Interviewer: The target is a WYL domain-containing protein from Bacillaceae, possibly just one domain of it.

Its sequence: MVGLLNKSLYEKEKIMIYYIDSDGKVSQRIIRVVGIDEEKVLAYCYYRKQVRSFKLENILSCGQIKRSVGA

The starting 92-residue minibinder: MYLSFDFEEFLRRLRRVIKKRGKSSRPLSVVLKFIDKAKKYGFNKKNADEVLKIVKKEIEKYAKKHGLSADKLLNLFMIIFNFYRNTVLSSQ

Folding the sequences together gives this model.
Amino acid sequence: MVGLLNKSLYEKEKIMIYYIDSDGKVSQRIIRVVGIDEEKVLAYCYYRKQVRSFKLENILSCGQIKRSVGA
Amino acid sequence: MYLSFDFEEFLRRLRRVIKKRGKSSRPLSVVLKFIDKAKKYGFNKKNADEVLKIVKKEIEKYAKKHGLSADKLLNLFMIIFNFYRNTVLSSQ
């Protein structure tokens, strides 16, 4: 997980996360990480079109978003 | 298309959150019981839609019996079930 977050930060690439909010709602979010510290991730959220803070403990899963370049 | 996701890690982290949050995570605790049930039926490409139909009806019955919102439970279940479908099943 942290490896992919760092990759997003340094390579400026989109990643997908599954995040659980304080209300217990799970959602998928497309983000680009702009900063990481030991407790949270500062990232541009493509749906909200703004930078948001995500607690690391609330990130349930993280994965790459790759388009197939066709056959 | 989803790559490099780990469904079992997702479940481990979710259980950790439920334990930390206690009572406020009751809908998630209920949904996880139904996710475990769906796993016992055996997820695969062929039965995913059938498993979904069975478990959705069971969630509706459970919600009515216990005075819970069926819509909230189904919404949470569908997010997790679609994650499984889009990551585990779509990779094969």
């Amino acid at each position: 997980m942290v490896g992919l977050l760092n990759k997003s930060l340094y390579e400026k690439e989109k990643i997908m996360i599954y995040y659980i909010d304080s209300d217990g709602k799970v959602s998928q979010r497309i983000i680009r990480v702009v900063g990481i510290d030991e407790e949270k991730v500062l990232a541009y959220c493509y749906y909200r079109k703004q930078v948001r803070s995500f607690k690391l403990e609330n990130i349930l899963s993280c994965g790459q978003i790759k388009r197939s370049v066709g056959a | 298309m989803y790559l490099s996701f780990d469904f079992e890690e997702f479940l481990r982290r979710l259980r950790r959150v439920i334990k930390k949050r206690g009572k406020s995570s009751r809908p998630l605790s209920v949904v996880l019981k139904f996710i475990d049930k769906a796993k016992k039926y055996g997820f695969n490409k062929k039965n995913a839609d059938e498993v979904l139909k069975i478990v959705k009806k069971e969630i509706e019955k459970y919600a009515k019996k216990h005075g819970l919102s069926a819509d909230k439970l189904l919404n949470l279940f569908m997010i997790i079930f679609n994650f499984y479908r889009n990551t585990v099943l779509s990779s094969q």

Where is the site?

Designer: On the target strands carrying Y18, I20, V26 and L60 through K66, beside a short helix bearing E57 and N58. Every structure and outcome here is a prediction, with no measured affinity behind it.

Interviewer: Each variant edits the reference, the best binder so far. Binder R21 hydrogen-bonds to target N58 and the D21 backbone, while F83 rests on target Y18 and S61. Does R21->D/F83->W improve binding, or is it a liability?

Designer: It's a major predicted liability, with no reliable docking. Aspartate probably cannot replace arginine's hydrogen-bond donors, and tryptophan may be too bulky.

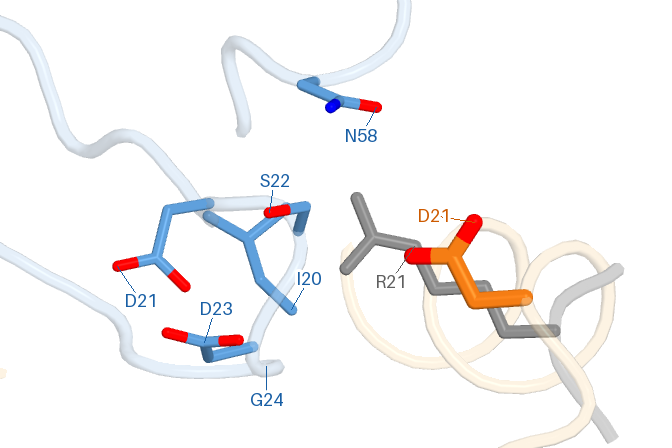
R21->D near target D21 and N58, with the old side chain gray, the new one orange and target residues blue. Dashes in these pictures mark polar contacts in a single prediction; the discussion ignores those that don't recur across predictions.

Interviewer: Binder L3 grazes target Q64, and L28 meets target I20 and G24. What does L3->I/L28->I do to the interaction?

Designer: Nothing notable; the predicted interaction holds. I3 stays peripheral and I28 keeps target I20, so similar hydrophobic shapes seem tolerated.

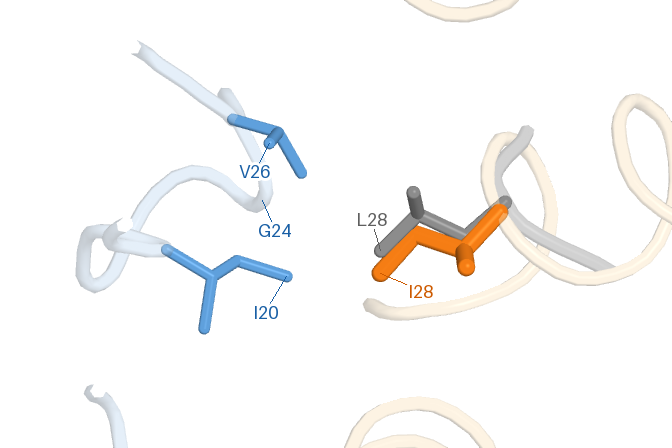
L28->I beside target I20, G24 and V26.

Interviewer: Binder F43 has no lasting target contact, and L76 brushes target G24 and V26. Would F43->I/L76->N strengthen binding?

Designer: Yes, predicted binding gets much stronger, making this the reference. N76 lies against target V26 and hydrogen-bonds to the G24 and V26 backbone. An amide suits exposed backbone, the likely explanation, though I43, still off the interface, could contribute.

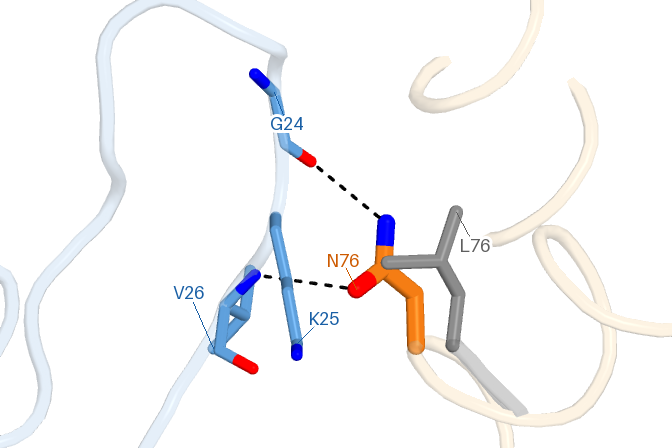
L76->N beside target G24, K25 and V26.

Interviewer: Binder F5 covers target M16, Y18, C62 and G63; R13, in helix 1, lies against target M1 and L60. Rate F5->M/R13->W.

Designer: Very harmful, most likely: the model finds no convincing placement. Losing F5's ring or crowding position 13 could be responsible.

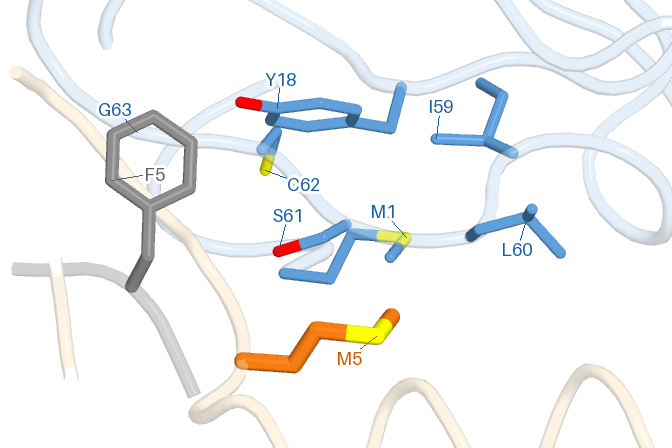
F5->M near target Y18, C62 and G63, with the variant overlaid on the earlier pose.

Interviewer: Binder F10 sits on target Y18, L60 and S61, and N76 bonds to the target backbone. Does F10->T/N76->D enhance binding?

Designer: No, it sharply reduces predicted binding. T10 hydrogen-bonds to target S61 but loses Y18, and D76 disengages. Aspartate lacks the amide's donor, which plausibly matters here.

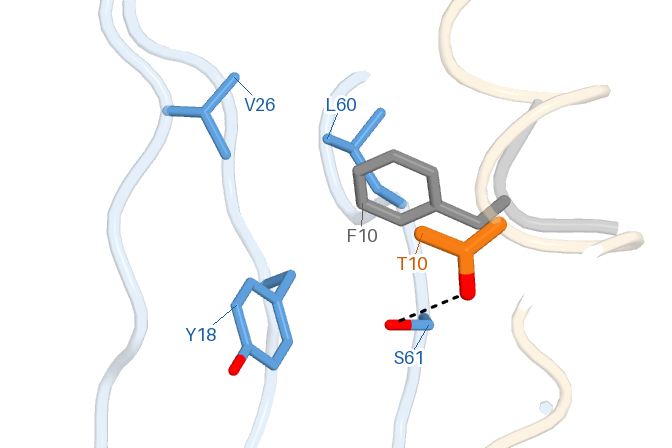
F10->T beside target Y18, L60 and S61.

Interviewer: Binder Y2 makes no consistent contact, and L28 touches target I20. How does Y2->W/L28->R compare with the reference?

Designer: Its predicted affinity falls far short. W2 reaches target Q64 and K66, and R28 bonds to the target's D23 backbone. But R28 leaves target I20 and binder N76 stops resting on V26, perhaps outweighing those gains.

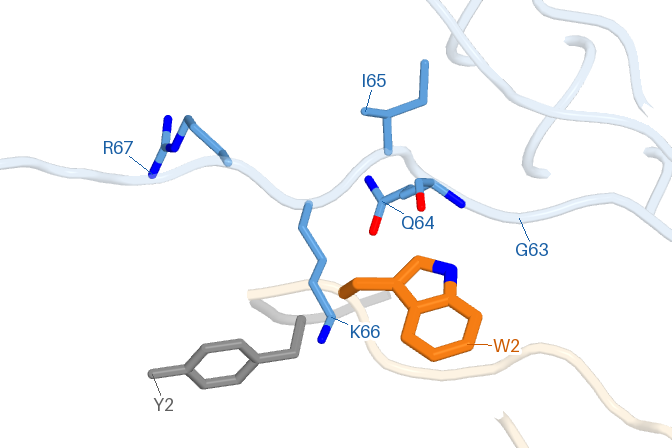
Y2->W near target Q64 and K66.

Interviewer: Binder V17 touches target I20, and K20 forms a salt bridge with target E57. Is V17->N/K20->H a help or a liability?

Designer: A predicted liability. N17 bonds to target N58 and the E57 backbone, but the salt bridge disappears and binder R21 loses N58. Mostly uncharged histidine is probably a poor substitute for lysine.

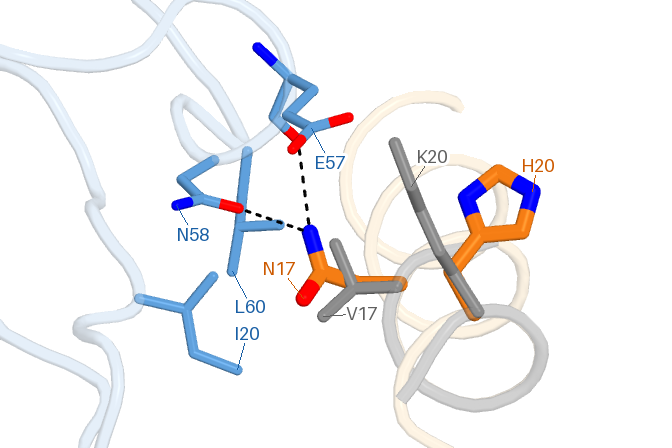
V17->N/K20->H near target I20, E57 and N58.

Interviewer: Binder K20 pairs with target E57, and R21 with target D21 and N58. What does K20->E/R21->D do?

Designer: It greatly loosens the modelled interaction. E20 puts negative charge beside target E57, while D21 on the binder only skims target S22. This acidic patch probably repels both.

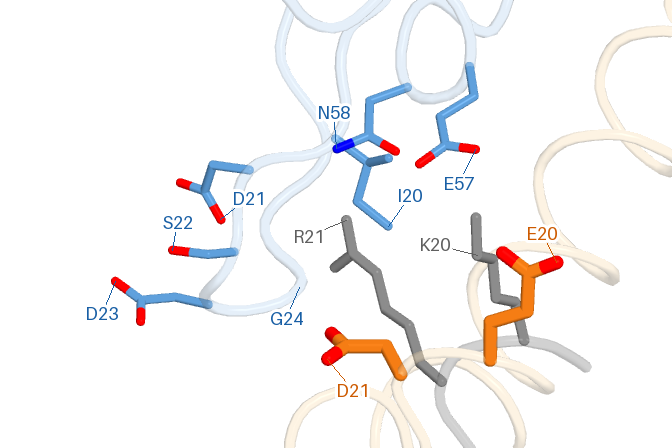
K20->E/R21->D near target D21, S22, E57 and N58.

Interviewer: Binder F10 contacts target Y18, L60 and S61, and V17 contacts I20. Would F10->V/V17->R bind more strongly?

Designer: No, it is expected to weaken considerably. V10 retains only target L60. R17 takes over the bonds to target D21 and N58 from binder R21, so it seems to displace a neighbour without compensating for the lost ring.

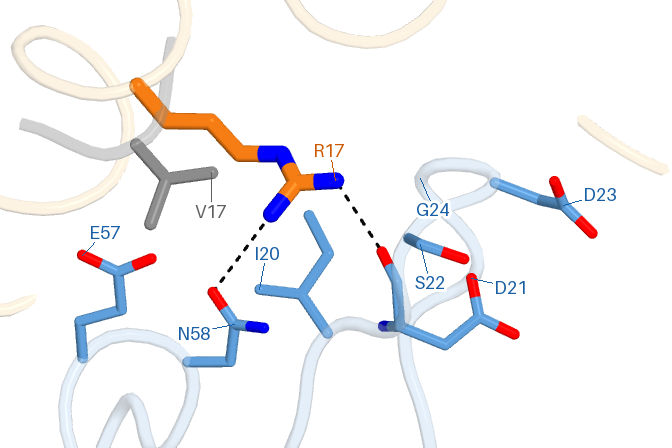
V17->R near target I20, D21 and N58.

Interviewer: Binder F5 and F10 share target Y18, also reaching M16 and L60 respectively. How would you rate F5->Y/F10->S?

Designer: Harmful, according to the prediction. Y5 bonds to the target's G63 backbone but loses M16; S10 bonds to S61 and the L60 backbone but loses Y18. Those hydrogen bonds apparently don't repay the missing hydrophobic cover.

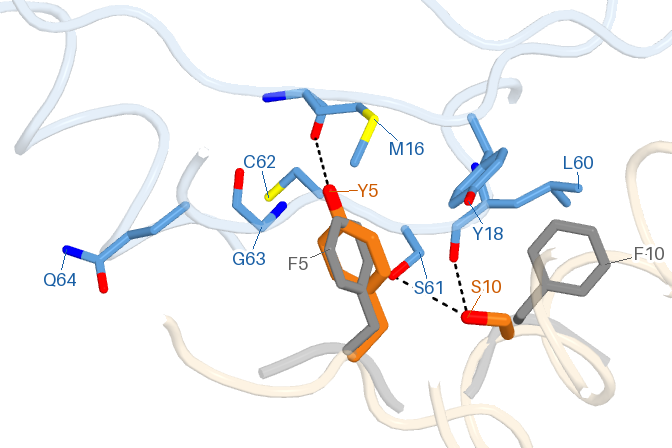
F5->Y/F10->S near target M16, Y18, L60, S61 and G63.

Interviewer: Binder R13 lies on target M1 and L60, and F83 on Y18 and S61. Does R13->W/F83->Q enhance binding?

Designer: No, predicted binding drops steeply, leaving no dependable pose. Tryptophan at 13 is a recurring suspect, though polar glutamine could also contribute.

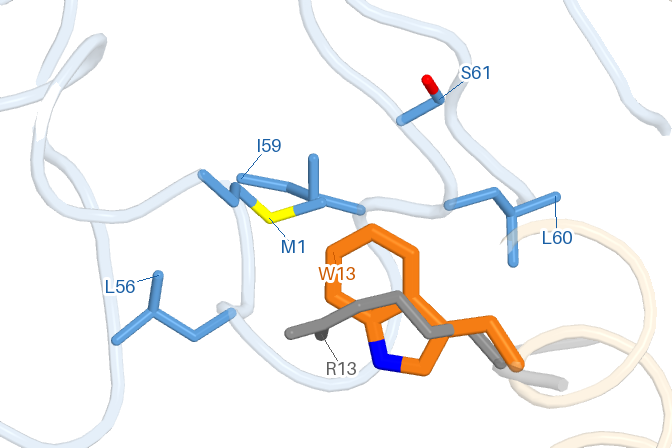
R13->W near target M1 and L60, with the variant overlaid on the earlier pose.

Interviewer: Binder R13 and V17 meet target L60 and I20 respectively. How does R13->W/V17->L compare?

Designer: It falls far below the reference in predicted affinity, again without settled docking. Every variant with W13 behaves this way, suggesting a rigid ring cannot replace flexible arginine, although that edit never appears alone.

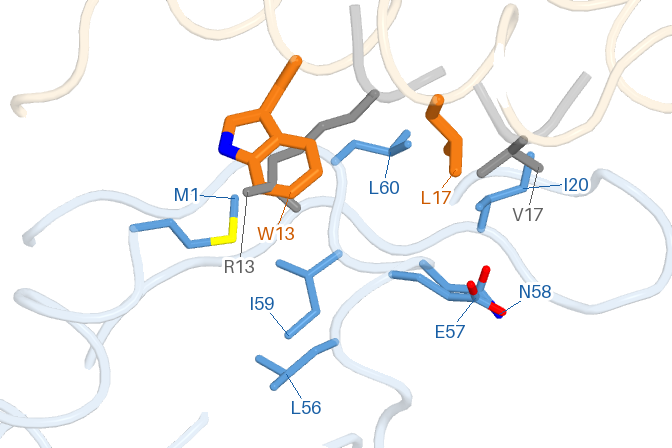
R13->W/V17->L near target M1, I20 and L60.

Interviewer: The binder's M1 grazes target Q64, and R21 bonds to target D21 and N58. Does M1->H/R21->F help or hurt?

Designer: It hurts predicted binding. H1 brushes target I65 and K66, and F21 rests on target S22 and G24. Phenylalanine cannot make arginine's hydrogen bonds, the probable cost.

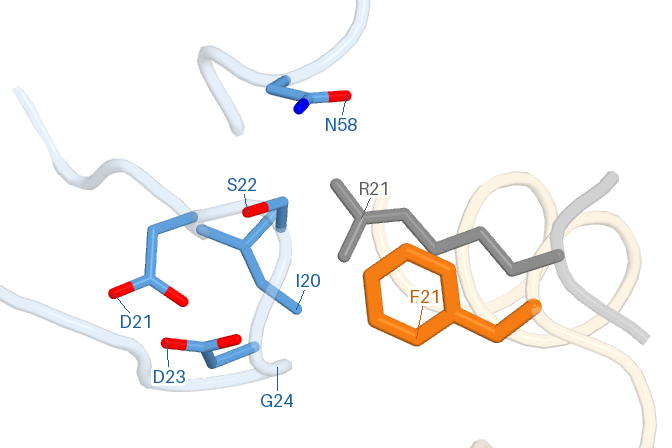
R21->F near target D21, S22, G24 and N58.

Interviewer: Binder M1 skims target Q64, and F83, in helix 4, meets target Y18 and S61. What does M1->H/F83->A do?

Designer: It tightens the modelled interaction and becomes the reference. H1 pairs backbone to backbone with target K66, and A83 keeps Y18. Binder Y2 gains target M16, Q28 and I65, while F5 leaves C62 and G63. Alanine may allow the binder to reseat, but neither edit is isolated.

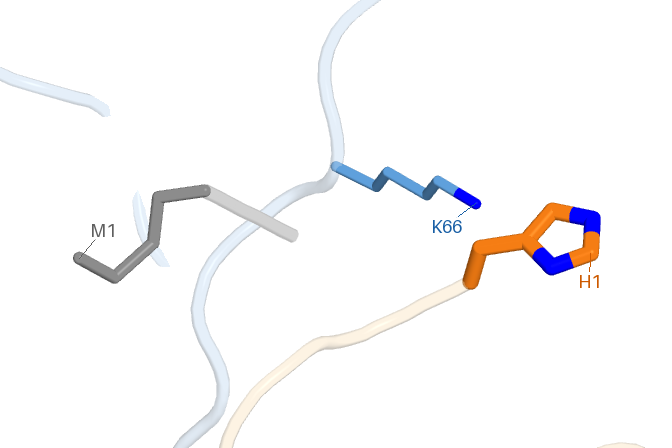
M1->H beside target K66, with the old binder overlaid on the new pose.

Interviewer: Binder L3 now pairs with the target's Q64 backbone, and K72 has no stable contact. Would L3->Y/K72->R strengthen binding?

Designer: No, predicted binding stays about the same, so the reference stands. Y3 covers target M16, Q28, I30 and I65, and R72 bonds to the D23 backbone. Binder Y2 gives up that patch, so this may simply exchange tyrosines.

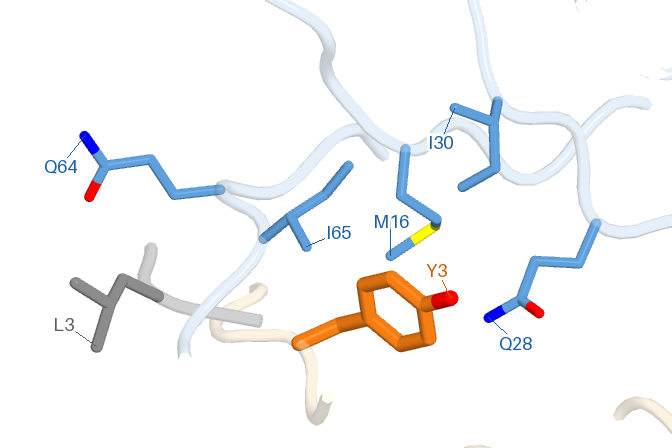
L3->Y near target M16, Q28, I30 and I65, with the old binder overlaid on the new pose.

Interviewer: Binder L3 has that backbone bond to target Q64, and P27, in helix 2, has no persistent contact. Rate L3->Y/P27->H.

Designer: Beneficial, most likely, and it becomes the reference. Y3 again takes the patch from Y2, but now binder Y2 and S4 pair with the backbone of target K66 and Q64, and L28 regains target I20. That strand pairing may explain the gain. H27 stays off the interface, so the contacts don't reveal its role.

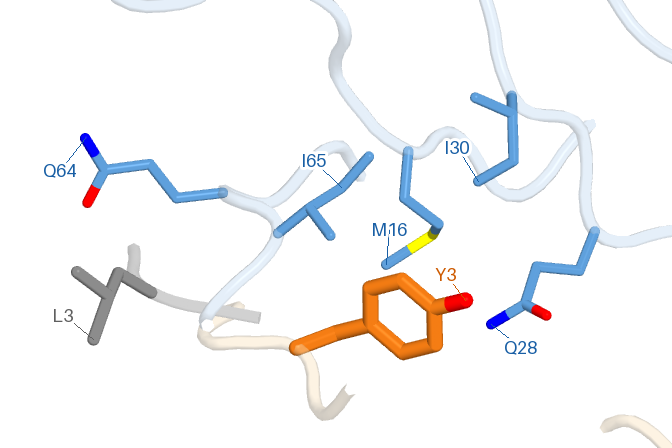
L3->Y near target M16, Q28, I30, Q64 and I65, with the old binder overlaid on the new pose.

Interviewer: Which design comes out best overall?

Designer: That one, carrying M1->H/L3->Y/P27->H/F43->I/L76->N/F83->A. It has a confidently modelled interface and far better predicted binding than the start.

Its sequence: HYYSFDFEEFLRRLRRVIKKRGKSSRHLSVVLKFIDKAKKYGINKKNADEVLKIVKKEIEKYAKKHGLSADKLLNNFMIIFNAYRNTVLSSQ

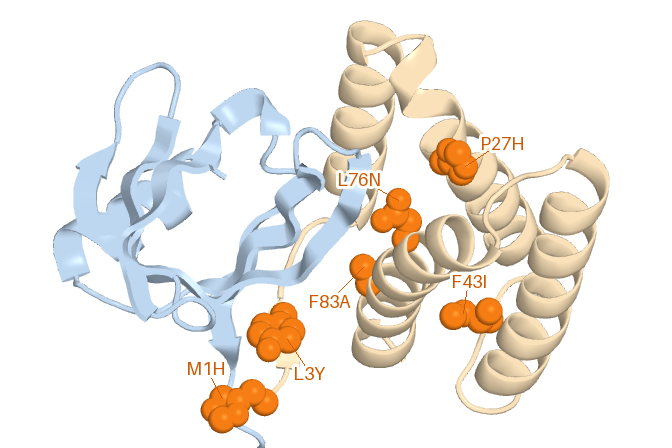
The final complex, with the target pale blue, the binder pale orange and side chains changed from the start as orange spheres.

Interviewer: What does this target want from a binder?

Designer: With the caution that edits come in pairs, the predictions favor a hydrophobic centre: binder F5 and F10 over target Y18, L14 on L60, V17 and L28 on I20, and I79 and I80 on V26. Small alanine suffices at 83.

Around that, they favor binder K20 opposite target E57, R21 donating hydrogen bonds to D21 and N58, flexible R13 along L60, and an amide at 76 for the G24 and V26 backbone. The binder's N-terminal strand does best paired with target Q64 and K66, with Y3 covering M16, I30 and I65.

They disfavor acids at binder positions 20, 21 and 76, tryptophan at 13, small residues at 10, and new hydrogen bonds gained at the expense of existing packing.